# Antibody edits against the helical acidic face of dihydroneopterin aldolase

This site mixes two chemistries. The target, 7,8-dihydroneopterin aldolase from Bacteroidales, offers helix surfaces carrying the acids Glu62 and Glu83, with Glu86 in a nearby loop. Between and beside them lie small or greasy residues: Ala61, Ala80, Ile58, Ile65 and Pro66. A binder has to answer the negative charge without leaving the greasy parts uncovered.

The target sequence, which may be one domain of the protein: MQIELKQMKFYAYHGVMEQERKVGNNFLVDIGLETDAEQSVISDDLSDTISYADVFQIVQAEMQIPSKLLEHVCGRIISAIHERWETQVRSVDVRLAKLNPPFGGDVKEAAVRIKRVFQSV

The starting antibody, heavy-chain then light-chain variable domain: VH: QVQLQQPGADLVRPGVSVKLSCKASGYTFTDYYMNWVKQRPGQGLEWIGMINPEDGDTRLSQKFKDKATLTVDKSSSTAYMQLSSPTSEDSAVYYCARSYDYYRGFHYWGQGTLVTVSA VL: DIVLTQSPASLTVSLGQRATISCRASKSGPPEYIGLLEWYQQKPGQPPKLLIYRISIHSSGIPARFSGSGSRTDFTLTINPVEADDVATYYCQQIQDEPRTFGGGTKLEIK

Computed backbone of the complex, before any changes:
Amino acid sequence: MQIELKQMKFYAYHGVMEQERKVGNNFLVDIGLETDAEQSVISDDLSDTISYADVFQIVQAEMQIPSKLLEHVCGRIISAIHERWETQVRSVDVRLAKLNPPFGGDVKEAAVRIKRVFQSV
Amino acid sequence: QVQLQQPGADLVRPGVSVKLSCKASGYTFTDYYMNWVKQRPGQGLEWIGMINPEDGDTRLSQKFKDKATLTVDKSSSTAYMQLSSPTSEDSAVYYCARSYDYYRGFHYWGQGTLVTVSA
Amino acid sequence: DIVLTQSPASLTVSLGQRATISCRASKSGPPEYIGLLEWYQQKPGQPPKLLIYRISIHSSGIPARFSGSGSRTDFTLTINPVEADDVATYYCQQIQDEPRTFGGGTKLEIK
Repeated sequence: MQIELKQMKFYAYHGVMEQERKVGNNFLVDIGLETDAEQSVISDDLSDTISYADVFQIVQAEMQIPSKLLEHVCGRIISAIHERWETQVRSVDVRLAKLNPPFGGDVKEAAVRIKRVFQSV
Repeated sequence: QVQLQQPGADLVRPGVSVKLSCKASGYTFTDYYMNWVKQRPGQGLEWIGMINPEDGDTRLSQKFKDKATLTVDKSSSTAYMQLSSPTSEDSAVYYCARSYDYYRGFHYWGQGTLVTVSA
Repeated sequence: DIVLTQSPASLTVSLGQRATISCRASKSGPPEYIGLLEWYQQKPGQPPKLLIYRISIHSSGIPARFSGSGSRTDFTLTINPVEADDVATYYCQQIQDEPRTFGGGTKLEIK
């Protein structure tokens, strides 16, 4: 089963330049999760599924903590999601885009995408 | 299920080094950090340090730099903390605690080992 | 080192009331904003249990009556309503910097 949250928008303070960490920028986050937890397909029980509201809250918490590198933020998001659902999540795919990046080019966004696959224990 | 097994107690003579153990099960031992935390009777919690079992990289609180040594045995999925030259100030409960990585808190704890340093 | 100061040191509340526990971060030099702040519950004879991480996110299985809030250097754990099972000592922890440090603890009792 795959769960997706697309184009979650955040105002955040990630960036290599000190001014970026003071002023901030708009970011988009896309999340894809692969899970083996199919019990919710049968039971209709919220405790048997990964709540996309909980995923959003986790992403929001990580986005509130500034980092210099976008890949570091992606890593923290992946870790947070996998730790929360350690036995249920098979993969986490995160795309983090900085909108209108401040490096002097006419660039709509600069993005990092990381996918991690986890083995069952 | 994740479990961290510690002996319940260890009676230690002053000056005789002791090696505390924490046996992990229910997960891939080398994928997670192991932390050690001290708690003296009736007092708060004090972080000693952490070790990455994959490569043995350790990080110690400066206070424990000359007191504690962290090691692992990958083949037995066991983390160790050695206390050198114990004194009565080292009488405490010592916990091992797993964290997912450097930036995550301690979701899984051992039951703790009560170390008593006899006079 | 980041020092965490908890207040009060002990707190007595009635069942069904709100309990509020404060944690303040400080270190020498300019103030640093803390985002990696955790809350633990410890019952007598047990190891600590992670309740809240990243200031406000529940650890798995933690009841909604526990909530964390705060920003920069001032943080709060709120228990509302307080139940009998909540008798424990509560610790904040920061993992922003090394060494990791804990607050001094707040003992919660029911009158």

Residues are numbered sequentially along each chain. Nothing here is measured: the structures are computed, and each binding change reflects how a structure prediction model scores that variant's interface.

In the starting design, heavy-chain Arg98 and Arg104 form salt bridges with target Glu86 and Glu62. Heavy-chain Tyr100 packs on Ser79, His82 and Glu83. Light-chain Leu36, Arg54 and Ile57 cover Ile65, Ala61 and Gln57, and Arg54 also pairs with Glu62.

## Heavy-chain histidine 107 to arginine

This CDR-H3 edit leaves predicted binding essentially unchanged, and the working design stays as it was. His107 hydrogen-bonds to target Glu83 and packs against it. Arg107 keeps the packing and replaces the hydrogen bond with a salt bridge. Both side chains are polar partners for an acid, which probably explains the tie.

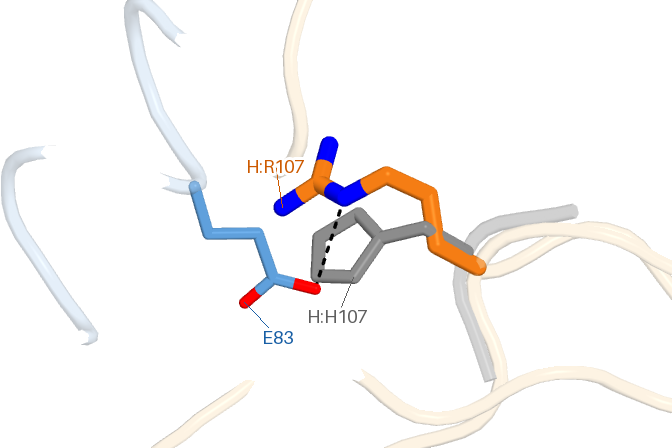
Heavy-chain histidine 107 to arginine beside target Glu83, with the old side chain gray, the new one orange and the target residue blue. Only one of the repeated predictions is pictured each time, with dashes for its possible hydrogen bonds; the text counts only contacts that most of the models share.

## Light-chain arginine 54 to tyrosine

Predicted binding is reduced by this CDR-L2 edit, so Arg54 stays. The arginine packs on target Ala61 and Ile65 and forms a salt bridge with Glu62. Tyr54 finds plenty to touch: it packs on Ile58, Ala61, Glu62 and Ala80, hydrogen-bonds to Glu62, and makes a backbone hydrogen bond to Gln57. What it lacks is positive charge, likely a real loss beside an acid. The salt bridge between heavy-chain Arg98 and Glu86 also disappears.

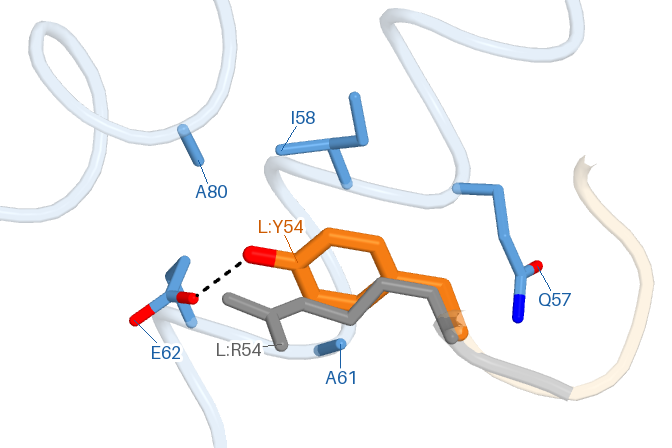
Light-chain arginine 54 to tyrosine near target Gln57, Ile58, Ala61, Glu62 and Ala80, with the old binder laid onto the new pose.

## Heavy-chain tyrosine 27 to serine and tyrosine 32 to tryptophan, with light-chain serine 56 to glutamine

With these three edits together, predicted binding is sharply reduced, and none is kept. In the working design, CDR-H1 Tyr32 packs on target Glu86 and hydrogen-bonds to it, Tyr27 only grazes Val121, and CDR-L2 Ser56 has no steady contact. The mutant is not placed reliably, so its new contacts cannot be read. Tryptophan lacks tyrosine's hydroxyl, which may matter at Glu86, but the edits are not separated.

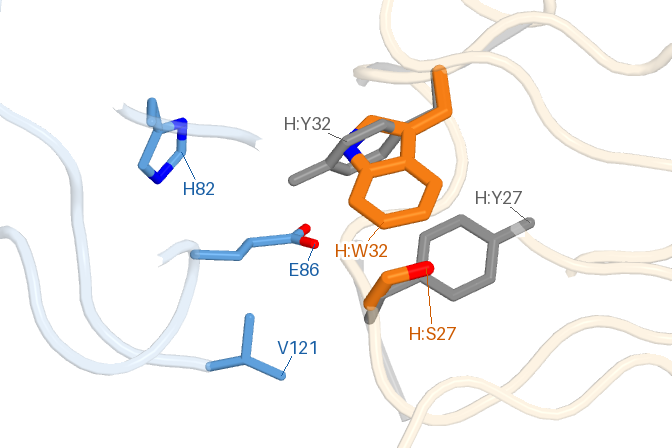
Heavy-chain tyrosine 32 to tryptophan and tyrosine 27 to serine near target His82, Glu86 and Val121, with the variant laid onto the earlier design's pose.

## Heavy-chain aspartate 101 to leucine, with light-chain glycine 35 to aspartate and leucine 36 to isoleucine

This mutant also has sharply reduced predicted binding and is dropped. Before the edits, CDR-H3 Asp101 hydrogen-bonds to target Ser79, while in CDR-L1 Leu36 packs on Ile65 and Gly35 lies at its edge. No trustworthy placement emerges afterwards. Leucine cannot replace aspartate's side-chain hydrogen bond, and Asp35 would bring charge close to greasy Ile65. Either could contribute, and the blame cannot be divided.

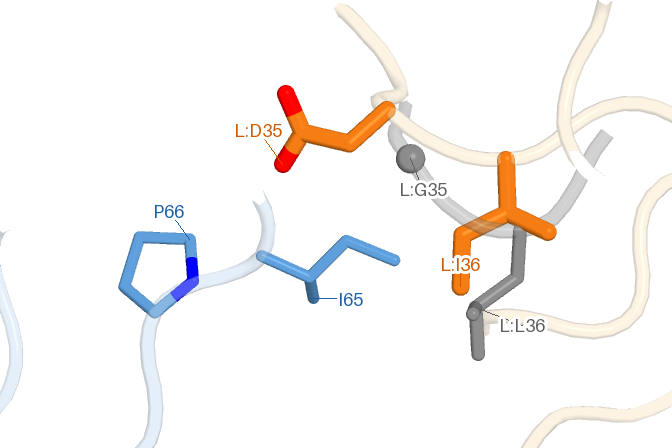
Light-chain leucine 36 to isoleucine and glycine 35 to aspartate near target Ile65 and Pro66.

## Heavy-chain glycine 105 to proline

Predicted binding is improved, and Pro105 joins the working design. Position 105 sits in CDR-H3, between Arg104 and the residues leading to His107. Glycine and proline alike make only marginal contact with target Glu83, so direct contact does not explain the gain. Proline is more rigid than glycine, and a steadier loop is a plausible reason.

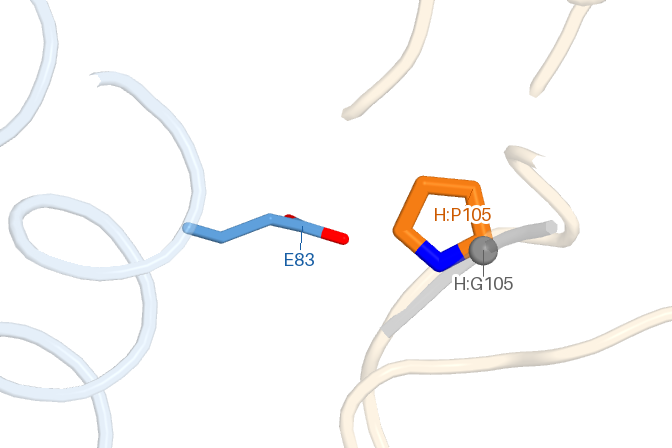
Heavy-chain glycine 105 to proline near target Glu83.

## Light-chain glycine 35 to tyrosine and isoleucine 57 to leucine

Predicted binding is improved again, and both edits are carried forward. In CDR-L1, Gly35 has almost no contact, whereas Tyr35 packs on target Ile65 and Pro66. In CDR-L2, Leu57 packs on Gln57 and Ala61, just as Ile57 does. Light-chain Tyr33 gives up its packing on Pro66. The new aromatic surface over greasy residues is the clearest change, though the pair is tested only together.

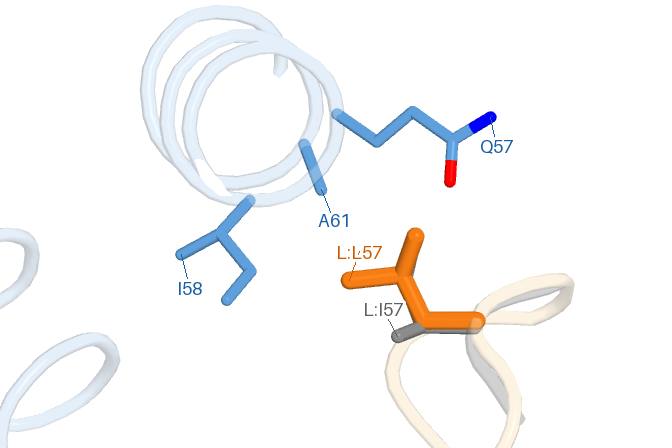
Light-chain isoleucine 57 to leucine near target Gln57, Ile58 and Ala61.

## Light-chain leucine 36 to phenylalanine

Here predicted binding is reduced, and Leu36 remains. Both side chains pack on target Ile65, so the local contact gives no reason for the loss. Changes appear elsewhere: heavy-chain His107 gains contact with Glu83, but Asp101 loses its hydrogen bond to Ser79 and Tyr103 its packing on His72. The bulkier ring may disturb its surroundings.

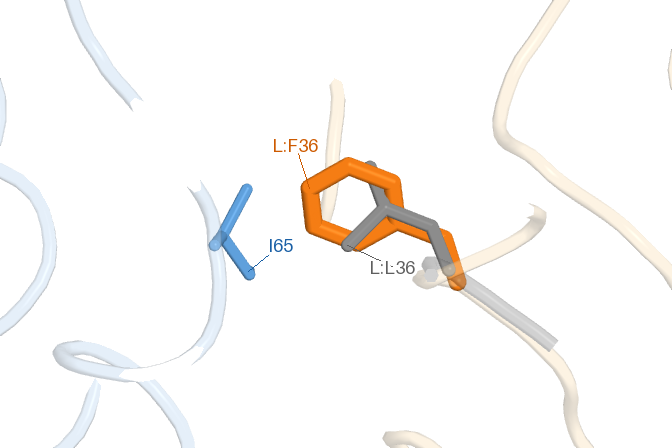
Light-chain leucine 36 to phenylalanine near target Ile65.

## Heavy-chain tyrosine 100 to glutamate, with light-chain tyrosine 35 to glycine and leucine 57 to isoleucine

Predicted binding is sharply reduced, and the working design stands. The light-chain edits restore the starting residues. Heavy-chain Tyr100 packs on target Ser79, His82 and Glu83 and hydrogen-bonds to His82; Glu100 merely grazes Asn100 in a different pose. Gly35 now skims Gly104, and Ile57 packs on Asp106. Placing a negative side chain where Glu83 waits is probably unfavorable, though the three edits are not isolated.

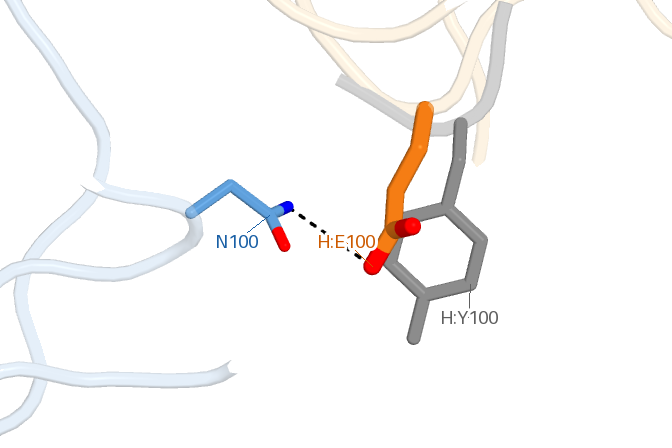
Heavy-chain tyrosine 100 to glutamate near target Asn100, with the old binder laid onto the new pose.

## Heavy-chain glycine 26 to asparagine, with light-chain leucine 57 to valine

This pair leaves predicted binding sharply reduced, and neither edit is kept. CDR-H1 Gly26 has no steady target contact, while light-chain Leu57 packs on target Gln57 and Ala61. The mutant's pose is too uncertain to interpret. Valine offers less greasy surface than leucine, but asparagine 26 could equally be at fault.

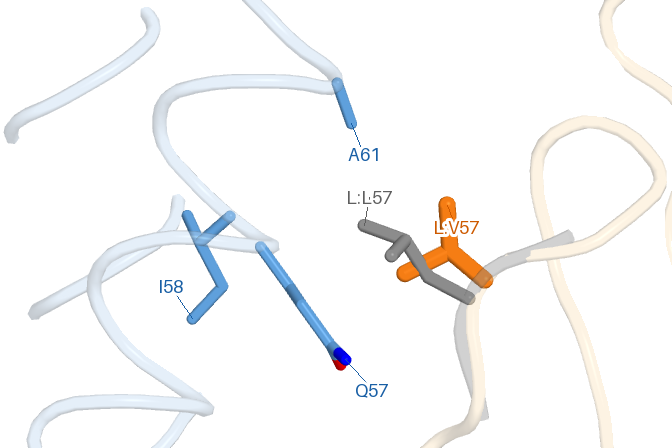
Light-chain leucine 57 to valine near target Gln57, Ile58 and Ala61.

## Light-chain serine 59 to alanine

Predicted binding is unchanged, and Ser59 stays. Neither serine nor alanine at this CDR-L2 position holds a steady target contact, which fits the neutral result. Light-chain Leu36 loses its packing on Ile65 at no evident cost, a hint that this contact is not decisive.

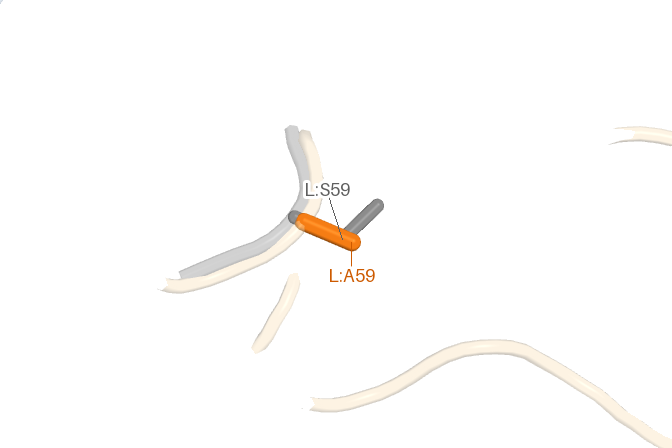
Light-chain serine 59 to alanine, with no target residue close enough to be drawn.

## Heavy-chain tyrosine 100 to phenylalanine and aspartate 101 to glutamine, with light-chain arginine 54 to lysine

Together these edits give sharply reduced predicted binding, and all three are rejected. They touch residues that hydrogen-bond to target His82, hydrogen-bond to Ser79, and pair with Glu62, respectively. No dependable pose remains to show what replaces those contacts. Phenylalanine keeps the ring but lacks the hydroxyl needed for tyrosine's side-chain hydrogen bond; how much that matters cannot be separated from the rest.

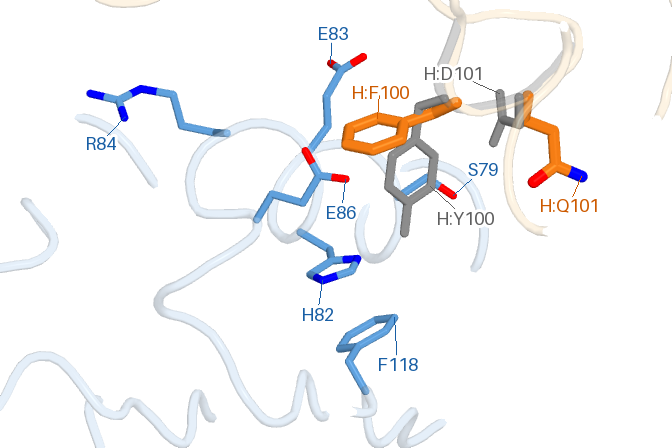
Heavy-chain tyrosine 100 to phenylalanine and aspartate 101 to glutamine near target Ser79, His82, Glu83, Arg84, Glu86 and Phe118, with the variant laid onto the earlier design's pose.

## Light-chain glycine 29 to proline

This single CDR-L1 edit sharply reduces predicted binding, so Gly29 is retained. Neither residue holds a steady target contact, yet packing is lost elsewhere: heavy-chain Tyr32 on Glu86, heavy-chain Tyr103 on His72, and light-chain Tyr35 on Ile65. Light-chain Tyr33 regains Pro66. Glycine's flexibility is probably needed here, and proline removes it.

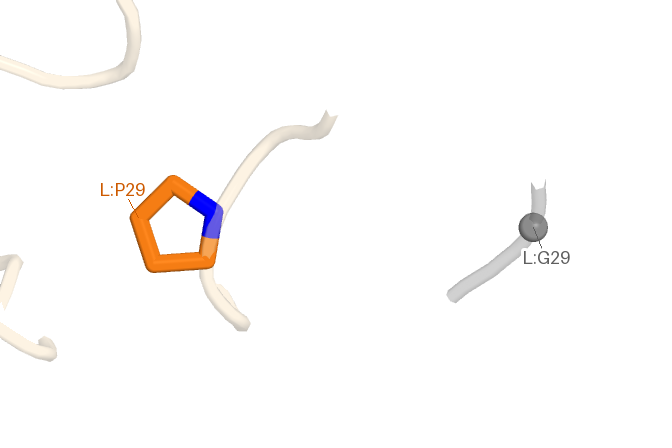
Light-chain glycine 29 to proline, with the old binder laid onto the new pose and no target residue close enough to be drawn.

## Heavy-chain aspartate 101 to serine, with light-chain leucine 36 to glutamate and tyrosine 53 to phenylalanine

Predicted binding is sharply reduced, and the working design does not change. Ser101 loses the hydrogen bond to target Ser79, and Glu36 loses the packing on Ile65. Framework residue 53 has only marginal contact either way, shifting from Ile58 to Glu83. Light-chain Arg54 also ends up near the like charge of target Arg76. A charged glutamate suits greasy Ile65 poorly, but the trial cannot assign the loss to one edit.

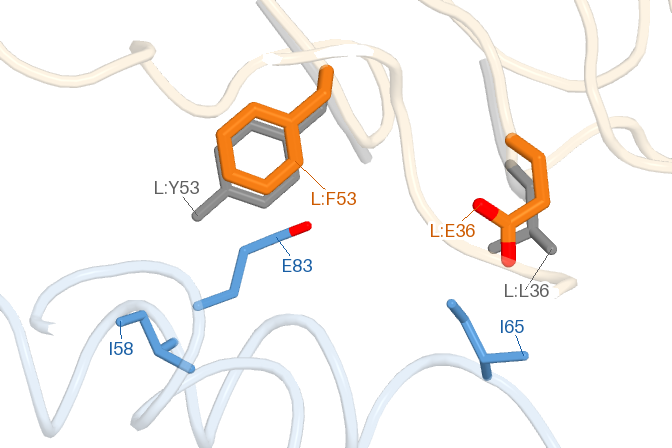
Light-chain leucine 36 to glutamate and tyrosine 53 to phenylalanine near target Ile58, Ile65 and Glu83.

## Heavy-chain aspartate 31 to serine and tyrosine 102 to proline, with light-chain serine 56 to leucine

Predicted binding is improved, and all three edits enter the working design. None of these positions, in CDR-H1, CDR-H3 and CDR-L2, holds a steady target contact before or after. Heavy-chain His107 gains packing on target Glu83, while Asp101 loses Ser79, Tyr103 loses His72 and light-chain Leu36 loses Ile65. The contacts do not explain the gain, nor show which edit supplies it.

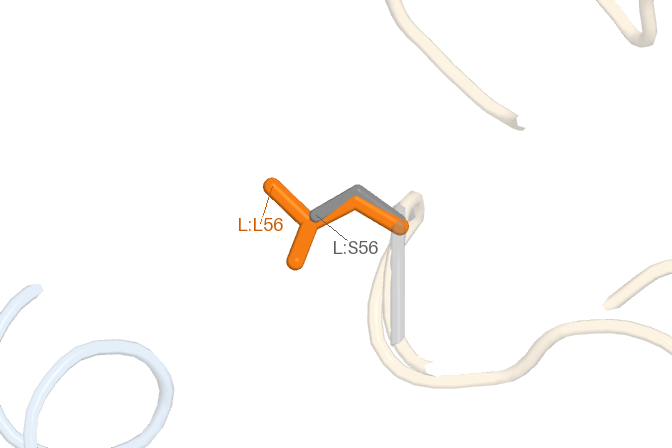
Light-chain serine 56 to leucine, with no target residue close enough to be drawn.

## The overall best design

The last working design is the overall best, with predicted binding far better than the start. It carries heavy-chain Ser31, Pro102 and Pro105, and light-chain Tyr35, Leu56 and Leu57: VH: QVQLQQPGADLVRPGVSVKLSCKASGYTFTSYYMNWVKQRPGQGLEWIGMINPEDGDTRLSQKFKDKATLTVDKSSSTAYMQLSSPTSEDSAVYYCARSYDPYRPFHYWGQGTLVTVSA VL: DIVLTQSPASLTVSLGQRATISCRASKSGPPEYIYLLEWYQQKPGQPPKLLIYRILLHSSGIPARFSGSGSRTDFTLTINPVEADDVATYYCQQIQDEPRTFGGGTKLEIK

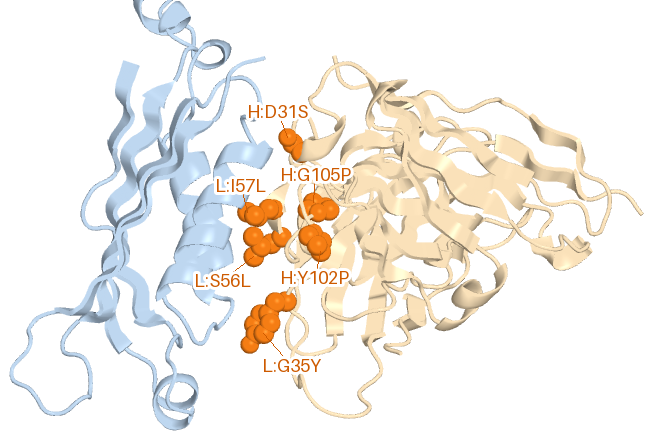
The whole final complex, with the target pale blue, the binder pale orange, and the side chains that differ from the start shown as orange spheres.

## What this target wants from a binder

The predictions favor positive charge facing the acids. Heavy-chain Arg98 meets target Glu86, Arg104 meets Glu62 and Glu83, and light-chain Arg54 meets Glu62. Only Arg54 is tested: tyrosine is worse there, and lysine appears only in a failed combination. At heavy-chain 107, histidine and arginine both suit Glu83.

Heavy-chain Tyr100 and Tyr32 combine packing with hydrogen bonds and look worth keeping, though their replacements are tried only alongside other edits. On the light chain, an aromatic residue at 35 and a greasy one at 57 suit Ile65, Pro66, Ile58 and Ala61. Leucine at 36 is preferred to phenylalanine, even though its contact with Ile65 proves dispensable.

Loop shape matters as well. Proline is favored at heavy-chain 105 but not at light-chain 29. The predictions advise against giving up Arg54's charge, and more tentatively against placing acids at heavy-chain 100 or light-chain 36. Heavy-chain Asp101 remains unsettled: its replacements occur only in failed combinations, yet the best design does without its hydrogen bond to Ser79.